A glutamate stands out from one helix of the target, a bacterial stress responsive protein, on a face otherwise rich in alanine and other nonpolar residues. The binder that meets this face is an antibody Fv.

Target sequence: MVLLKIRDDVSADGVDAVFAALARLEERIEGILSFSGGAYCSGEGLERGFTHGFCMTFTDAVARDAYLPHPEHEAVKAMVLEVLDGGLDGVVAFDYES

Starting design: VH: EVQLQQSGAELVKPGASVKLSCTASGFTFDYDAMHWVKQRPEQGLEWIGRILPALGIAKYDPKFQGKATITADTSSNTAYLQLSSLTSEDTAVYYCARQEPLAYWGQGTTLTVSS VL: DIVLTQSQKFMSTSVGDRVSVTCKASQNVGNELAWYQQKPGQSPKALIYSASYRYSGVPDRFTGSGSGTDFTLTISNVQSEDLAEYFCQQDYSFPYTFGGGTKLEIK

Predicted complex (target, then binder):
Amino acid sequence: MVLLKIRDDVSADGVDAVFAALARLEERIEGILSFSGGAYCSGEGLERGFTHGFCMTFTDAVARDAYLPHPEHEAVKAMVLEVLDGGLDGVVAFDYES
Amino acid sequence: EVQLQQSGAELVKPGASVKLSCTASGFTFDYDAMHWVKQRPEQGLEWIGRILPALGIAKYDPKFQGKATITADTSSNTAYLQLSSLTSEDTAVYYCARQEPLAYWGQGTTLTVSS
Amino acid sequence: DIVLTQSQKFMSTSVGDRVSVTCKASQNVGNELAWYQQKPGQSPKALIYSASYRYSGVPDRFTGSGSGTDFTLTISNVQSEDLAEYFCQQDYSFPYTFGGGTKLEIK
């Protein structure tokens, strides 16, 4: 699970391109079971400045570990990093087993 | 099948500009990184820069700032490298490549700058 | 800039042998190191990403190892078609940089 602080100056088309690129990884990298993501939509106001999030499910931890250095993932990561507010301070990654 | 087809060899005079092209097939160009690399005999490989075509954002090695301009046209799946104020130091083979790191390479374009 | 040093510029070996090409980074690059093969008259071909992962279609006789500052590409059971120059490249930080290359000759 990943939370993103996307900068206000990024266009809606730019945000759509990032999420489309993330969603495409399911077709390009073996071991991804599902993907979902989008903008923060709660009225509770507990987002702490994070504007977007996505969740990606893997067959197992080995599949997740192979995903991280994968060239297809690295290209999309470059896109994500270019749109973040504060660089790596604009991302929280939280992985868990279920 | 991923392929990168680069434009043909160029012979140009010092002081001119040139625009090299790299056309992609077999993948969605928009969601990738496109790189340009310079190779001179005995000098090895030099990374010029990278563009993210979907975002229109390019980054450069500082040594190529002002020399090189990288652009992309997502409708034609083509990346471009423009080199300005050409000198003999710009005589080289120029490669395009895709992904992070550079997984697929074009065939190279020979640029000769000669008076 | 991160300097990648390939201390052996030329290496000579025989078919069936095992050879190791080294690459030393001037600072820690974690696992963000790739290896490329360039045969005479050809463009570079990617062999290894993230220090130790082979690209699809790369023979398993090519093995990457190391992390941090010291990296090795090992070619076991060397074949005549392995005649090439081998480059390391870091993608840890901009600008990306390449090693000076190691030319492998087959006796």
């Amino acid at each position: 699970m990943v939370l993103l602080k996307i900068r206000d100056d990024v266009s809606a088309d730019g945000v759509d391109a990032v999420f489309a690129a993330l969603a495409r990884l399911e077709e390009r990298i073996e071991g991804i079971l599902s993907f979902s993501g989008g903008a923060y939509c709660s009225g509770e106001g507990l987002e702490r400045g994070f504007t977007h999030g996505f969740c990606m499910t893997f067959t197992d931890a080995v599949a997740r570990d192979a995903y991280l250095p994968h060239p297809e993932h690295e290209a999309v990561k470059a896109m994500v990093l270019e749109v973040l507010d504060g660089g790596l301070d604009g991302v929280v990654a939280f992985d868990y087993e279920s | 099948e991923v392929q990168l087809q680069q434009s043909g060899a160029e012979l140009v005079k010092p002081g001119a500009s040139v625009k090299l092209s790299c056309t992609a097939s077999g993948f969605t160009f928009d969601y990738d990184a496109m790189h340009w690399v310079k190779q001179r005999p005995e000098q090895g490989l030099e990374w010029i820069g990278r563009i993210l075509p979907a975002l229109g954002i390019a980054k450069y090695d500082p040594k190529f700032q002002g020399k090189a301009t990288i652009t992309a046209d997502t409708s034609s799946n083509t990346a471009y490298l423009q080199l300005s104020s050409l000198t003999s130091e710009d005589t080289a083979v120029y490669y395009c490549a895709r992904q992070e790191p550079l997984a697929y390479w074009g065939q190279g374009t020979t640029l000769t700058v000669s008076s | 800039d991160i300097v990648l040093t390939q201390s052996q510029k030329f290496m000579s070996t025989s078919v069936g042998d095992r050879v190791s090409v080294t690459c030393k980074a001037s600072q820690n690059v974690g696992n963000e190191l790739a290896w490329y093969q360039q045969k005479p008259g050809q463009s570079p071909k990617a062999l290894i990403y993230s220090a130790s992962y082979r690209y699809s279609g790369v023979p398993d006789r090519f093995t990457g190892s190391g992390s941090g500052t010291d990296f090795t590409l090992t070619i076991s059971n060397v074949q005549s078609e392995d005649l090439a120059e081998y480059f390391c490249q870091q993608d840890y930080s901009f600008p990306y940089t390449f090693g000076g290359g190691t030319k492998l000759e087959i006796k």

Numbering is sequential along each chain. Binder residues are marked VH or VL, and unmarked residues belong to the target. That glutamate, Glu82, faces CDR-H2, while CDR-H1 lies near Arg24, and CDR-H3 and VL gather around Pro71. All structures and outcomes here are computed predictions, plausible but untested by experiment. Each candidate is compared with the baseline, the best design so far.

## Candidate 1: VH position 100

With VH glutamate 100 changed to methionine, predicted binding is reduced. The CDR-H3 glutamate packs against Glu74 and Ala75, whereas the mutant has no reliably modelled position on the target. Removing a negative charge beside Glu74 looks sensible, and the contacts do not explain the loss.

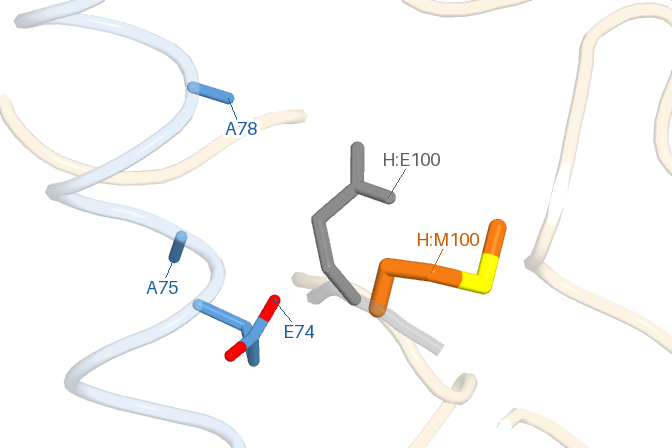
VH glutamate 100 (gray) to methionine (orange), with target Glu74, Ala75 and Ala78 in blue. Dashes in these pictures mark polar contacts in a single prediction; a bond that most other predictions lack is treated as absent in the text.

## Candidate 2: VL position 49

Mutating VL tyrosine 49 to phenylalanine gives a loss in computed affinity. This framework tyrosine rests on Pro69, His70 and Pro71, but the mutant's placement is uncertain. Only a hydroxyl is removed, which suggests that a polar tip is useful beside this loop.

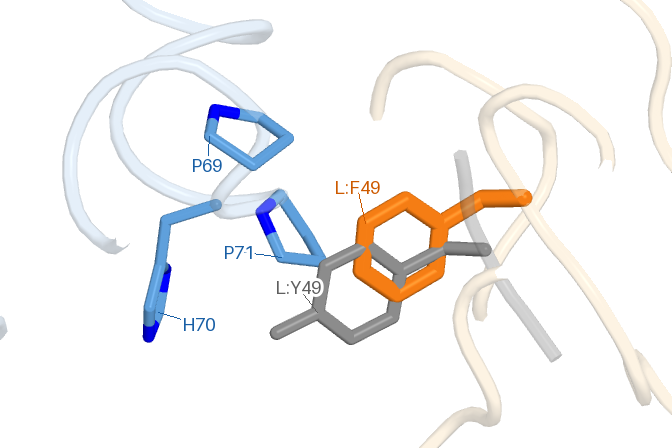
VL tyrosine 49 to phenylalanine, with target Pro69, His70 and Pro71.

## Candidate 3: VH position 55

For this binder, VH leucine 55 to isoleucine is predicted to hinder binding. The CDR-H2 leucine fits against Gly14, Met79 and Val83, and with isoleucine the model settles on no clear arrangement. Both are equally large and nonpolar, so shape probably matters.

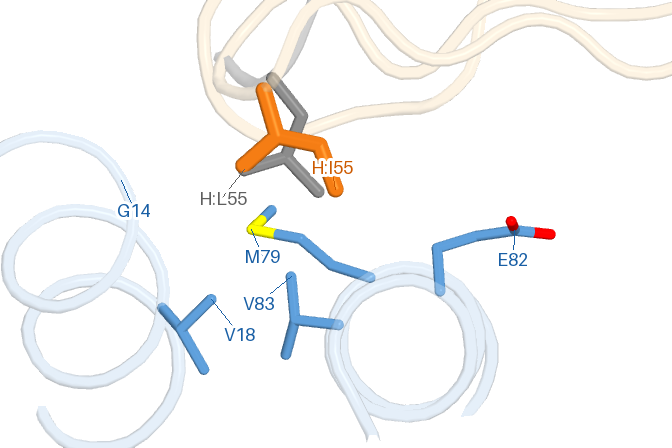
VH leucine 55 to isoleucine, with target Gly14, Val18, Met79, Glu82 and Val83.

## Candidate 4: VH position 30

VH aspartate 30 to phenylalanine is worth a look, because it improves modelled binding. The CDR-H1 aspartate has no lasting contact. The new ring grazes Ala17, and VH Ala54 now packs against Met79. A nonpolar side chain plausibly suits this alanine-rich helix better than a charge does. VH Phe30 joins the baseline.

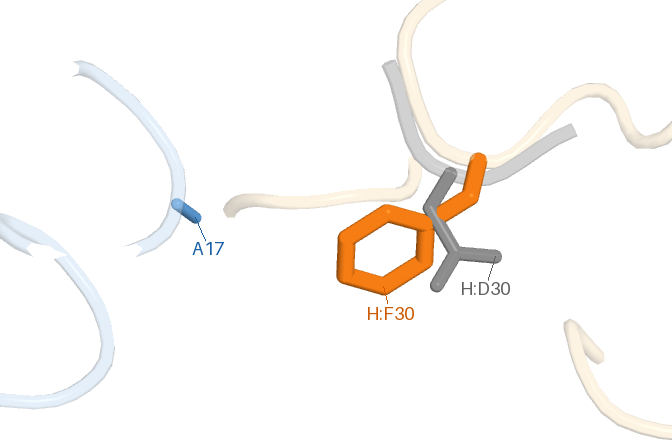
VH aspartate 30 to phenylalanine, with target Ala17.

## Candidate 5: VH position 55

Where VH leucine 55 becomes methionine, predicted affinity slips. Leucine lies against Met79 and Val83 in this baseline, while the mutant cannot be placed with confidence. Taken with isoleucine, this suggests that the patch favors leucine's particular branching over nonpolar bulk in general.

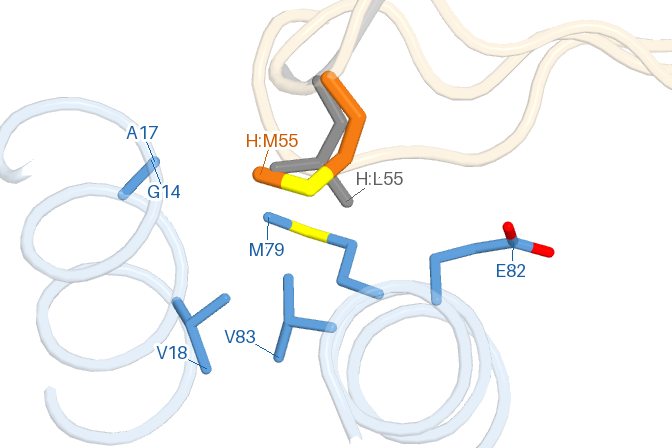
VH leucine 55 to methionine, with target Gly14, Ala17, Val18, Met79, Glu82 and Val83.

## Candidate 6: VH position 50

With VH arginine 50 changed to leucine, binding is expected to weaken. The CDR-H2 arginine forms a salt bridge with Glu82. The mutant's contacts are unresolved, but leucine has no way to pair with a carboxylate.

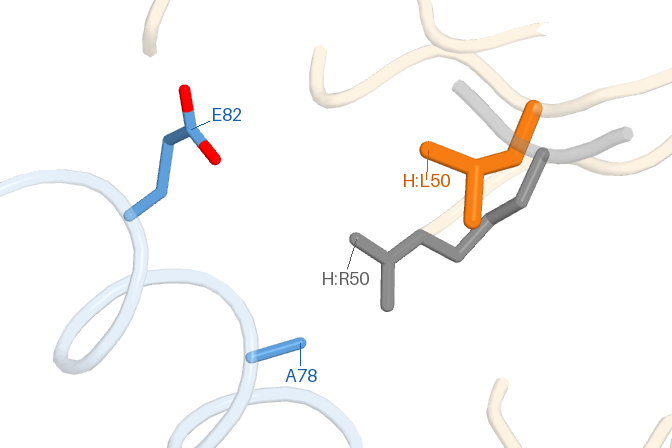
VH arginine 50 to leucine, with target Ala78 and Glu82.

## Candidate 7: VH position 50

Mutating VH arginine 50 to lysine brings a large loss in computed affinity. No dependable complex emerges to show whether the bridge to Glu82 survives. Positive charge alone seems insufficient: arginine's longer reach and flat, hydrogen-bonding guanidinium group may be what this position needs.

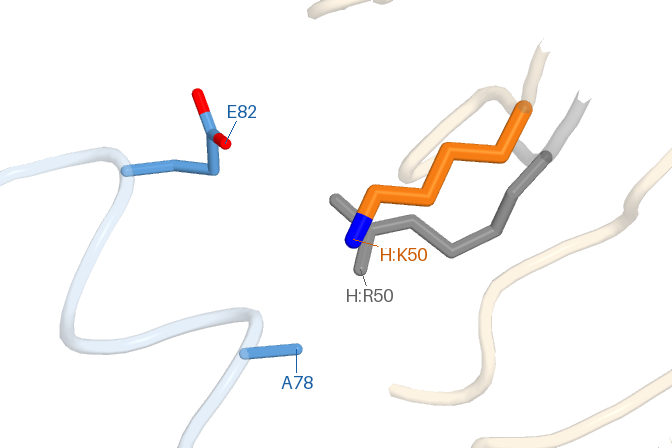
VH arginine 50 to lysine, with target Ala78 and Glu82.

## Candidate 8: VL position 49

For this binder, VL tyrosine 49 to glutamine is roughly neutral for predicted binding. Tyrosine packs against Pro69 and Pro71. Glutamine keeps the Pro71 contact and hydrogen-bonds to the Pro69 backbone. Given the phenylalanine result, a polar end may matter more than a ring. The baseline keeps tyrosine.

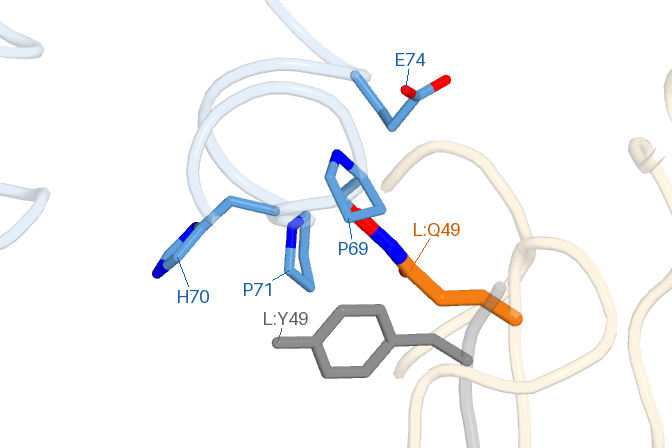
VL tyrosine 49 to glutamine, with target Pro69, His70, Pro71 and Glu74.

## Candidate 9: VH position 101

VH proline 101 to serine merits a look, as it strengthens modelled binding. The CDR-H3 proline makes no consistent contact, and serine only brushes Pro71. Elsewhere, VH Thr28 hydrogen-bonds to Arg24, and like-charge encounters ease between VH Asp32 and Glu72 and between VH Arg98 and Arg28. Releasing proline's backbone constraint may let the Fv settle better, although candidate 8 shows these same shifts without a gain. VH Ser101 is carried forward.

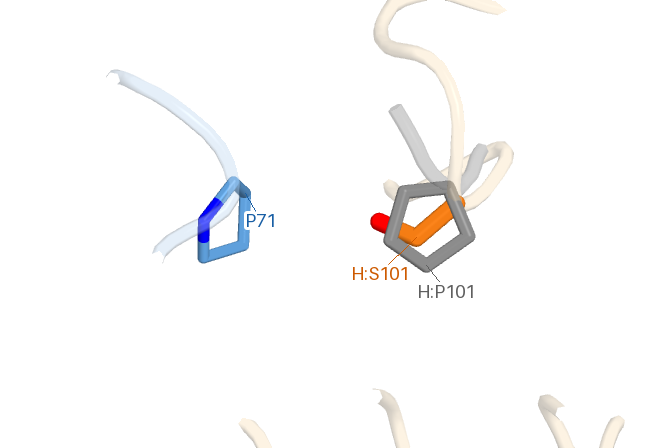
VH proline 101 to serine, with target Pro71.

## Candidate 10: VL position 91

Where VL aspartate 91 becomes tyrosine, predicted affinity climbs. The CDR-L3 aspartate has no stable partner on the target. Tyrosine lightly touches Glu74, and VL Glu32 gains a salt bridge with Lys77. Removing a negative charge near Glu74 may contribute. The baseline takes VL Tyr91.

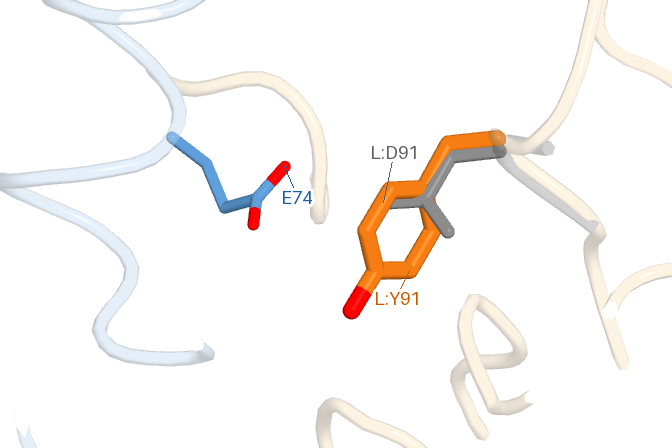
VL aspartate 91 to tyrosine, with target Glu74.

## Candidate 11: VH position 31

With VH tyrosine 31 changed to aspartate, predicted binding is about maintained. The CDR-H1 tyrosine covers Ala20, Ala21 and Arg24. Aspartate keeps Ala21 and forms salt bridges with Arg24 and Arg28, but VH Asp32 again approaches Glu72, and the VL Glu32 bridge to Lys77 disappears. Gains and losses appear to cancel, and the baseline stands.

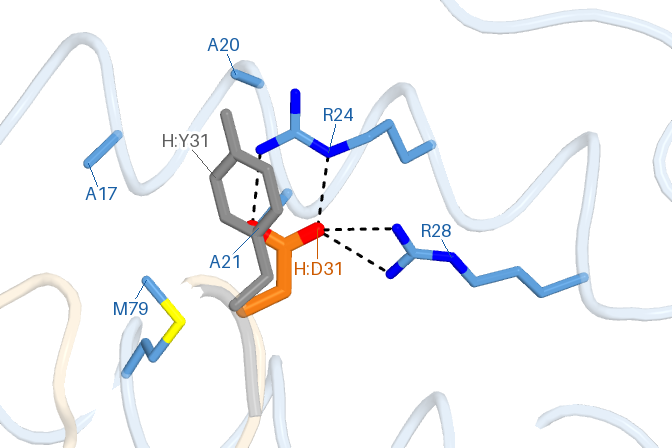
VH tyrosine 31 to aspartate, with target Ala17, Ala20, Ala21, Arg24, Arg28 and Met79.

## Candidate 12: VL position 91

Mutating VL tyrosine 91 to arginine gives a steep fall in computed affinity. Whereas tyrosine only skims Glu74, arginine packs against it and forms a salt bridge. The VL Glu32 bridge to Lys77 is lost, but candidate 11 tolerates that, so the contacts leave the fall unexplained. Since tyrosine outperforms both aspartate and arginine, this position may prefer an uncharged residue.

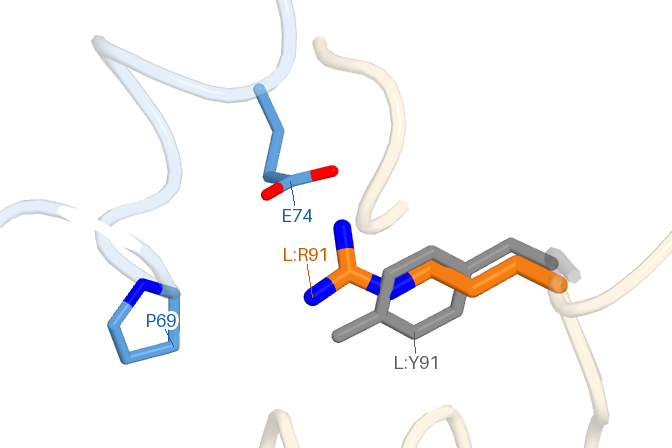
VL tyrosine 91 to arginine, with target Pro69 and Glu74.

## Candidate 13: VH position 33

For this binder, VH alanine 33 to serine leaves predicted binding essentially unchanged. Either small side chain at this CDR-H1 position makes only glancing contact with Ala75, and the hydroxyl finds no partner on the target. Alanine stays.

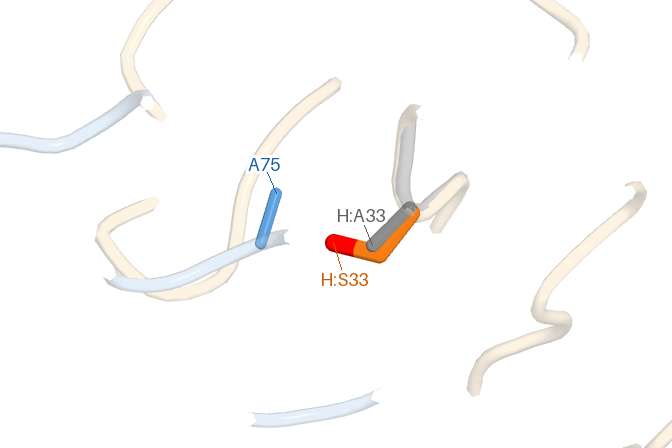
VH alanine 33 to serine, with target Ala75.

## Candidate 14: VH position 31

VH tyrosine 31 to glycine deserves attention, because it enhances modelled binding. The ring's packing on Ala20, Ala21 and Arg24 gives way to backbone hydrogen bonds from VH Gly31 and VH Thr28 to Arg28, while VH Phe30 settles against Ala21 and Arg24. Some contacts go, including VH Ala54 with Met79 and VH Leu55 with Val83. Glycine probably lets the loop approach in a way that neither tyrosine nor aspartate allows. It enters the baseline.

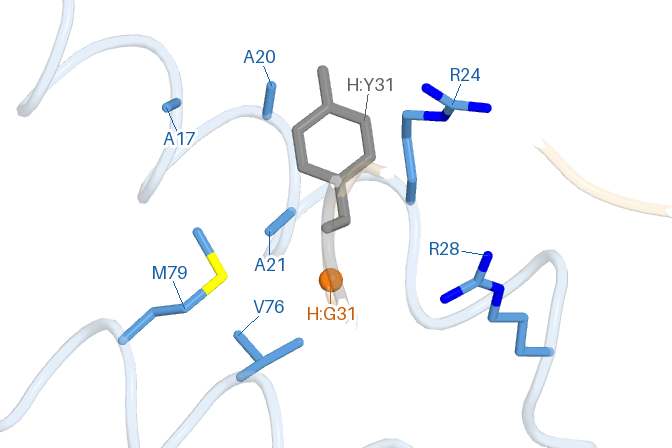
VH tyrosine 31 to glycine, with target Ala17, Ala20, Ala21, Arg24, Arg28, Val76 and Met79.

## Candidate 15: VH position 28

Where VH threonine 28 becomes glutamine, predicted affinity is roughly preserved. Both residues hydrogen-bond to Arg28 through the CDR-H1 backbone, which likely explains why the side chain matters little. Threonine is retained.

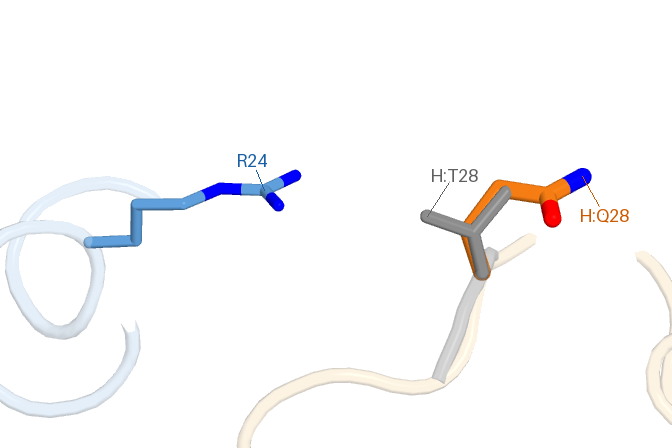
VH threonine 28 to glutamine, with target Arg24.

## What the target favors

The best design is candidate 14, carrying VH Phe30, VH Gly31, VH Ser101 and VL Tyr91. It is predicted to bind far better than the starting design, with moderate confidence in the modelled interface.

Final design: VH: EVQLQQSGAELVKPGASVKLSCTASGFTFFGDAMHWVKQRPEQGLEWIGRILPALGIAKYDPKFQGKATITADTSSNTAYLQLSSLTSEDTAVYYCARQESLAYWGQGTTLTVSS VL: DIVLTQSQKFMSTSVGDRVSVTCKASQNVGNELAWYQQKPGQSPKALIYSASYRYSGVPDRFTGSGSGTDFTLTISNVQSEDLAEYFCQQYYSFPYTFGGGTKLEIK

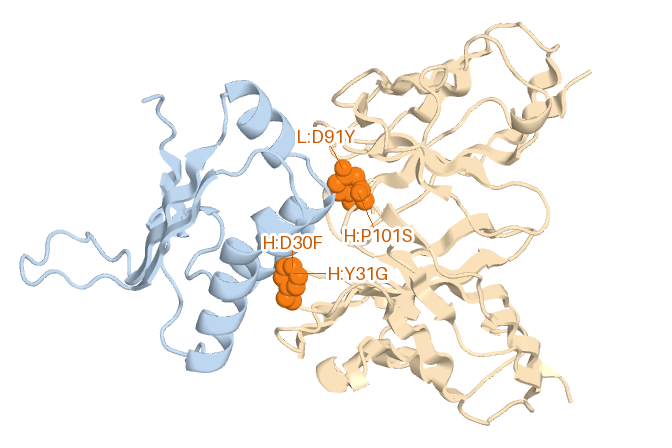
The final complex, with the target pale blue, the binder pale orange and side chains that differ from the start as orange spheres.

The predictions favor arginine at VH 50, which joins VH Lys59 in pairing with Glu82, and leucine at VH 55 against Gly14, Val18 and Met79. Along Ala21, Arg24 and Arg28, they favor an aromatic ring at VH 30 next to glycine at VH 31, with the loop backbone bonding to Arg28.

Around Pro69, Pro71 and Glu74, they favor a polar-tipped residue at VL 49, tyrosine at VL 91, glutamate over methionine at VH 100 and serine over proline at VH 101. VH Arg98 and VH Gln99 engage Glu72, though neither is varied here.

The changes to avoid, on these predictions, are a charge at VL 91 and seemingly conservative swaps at VH 50, VH 55 and VL 49, such as lysine, isoleucine and phenylalanine, respectively. A new salt bridge is not by itself a reason to expect tighter binding.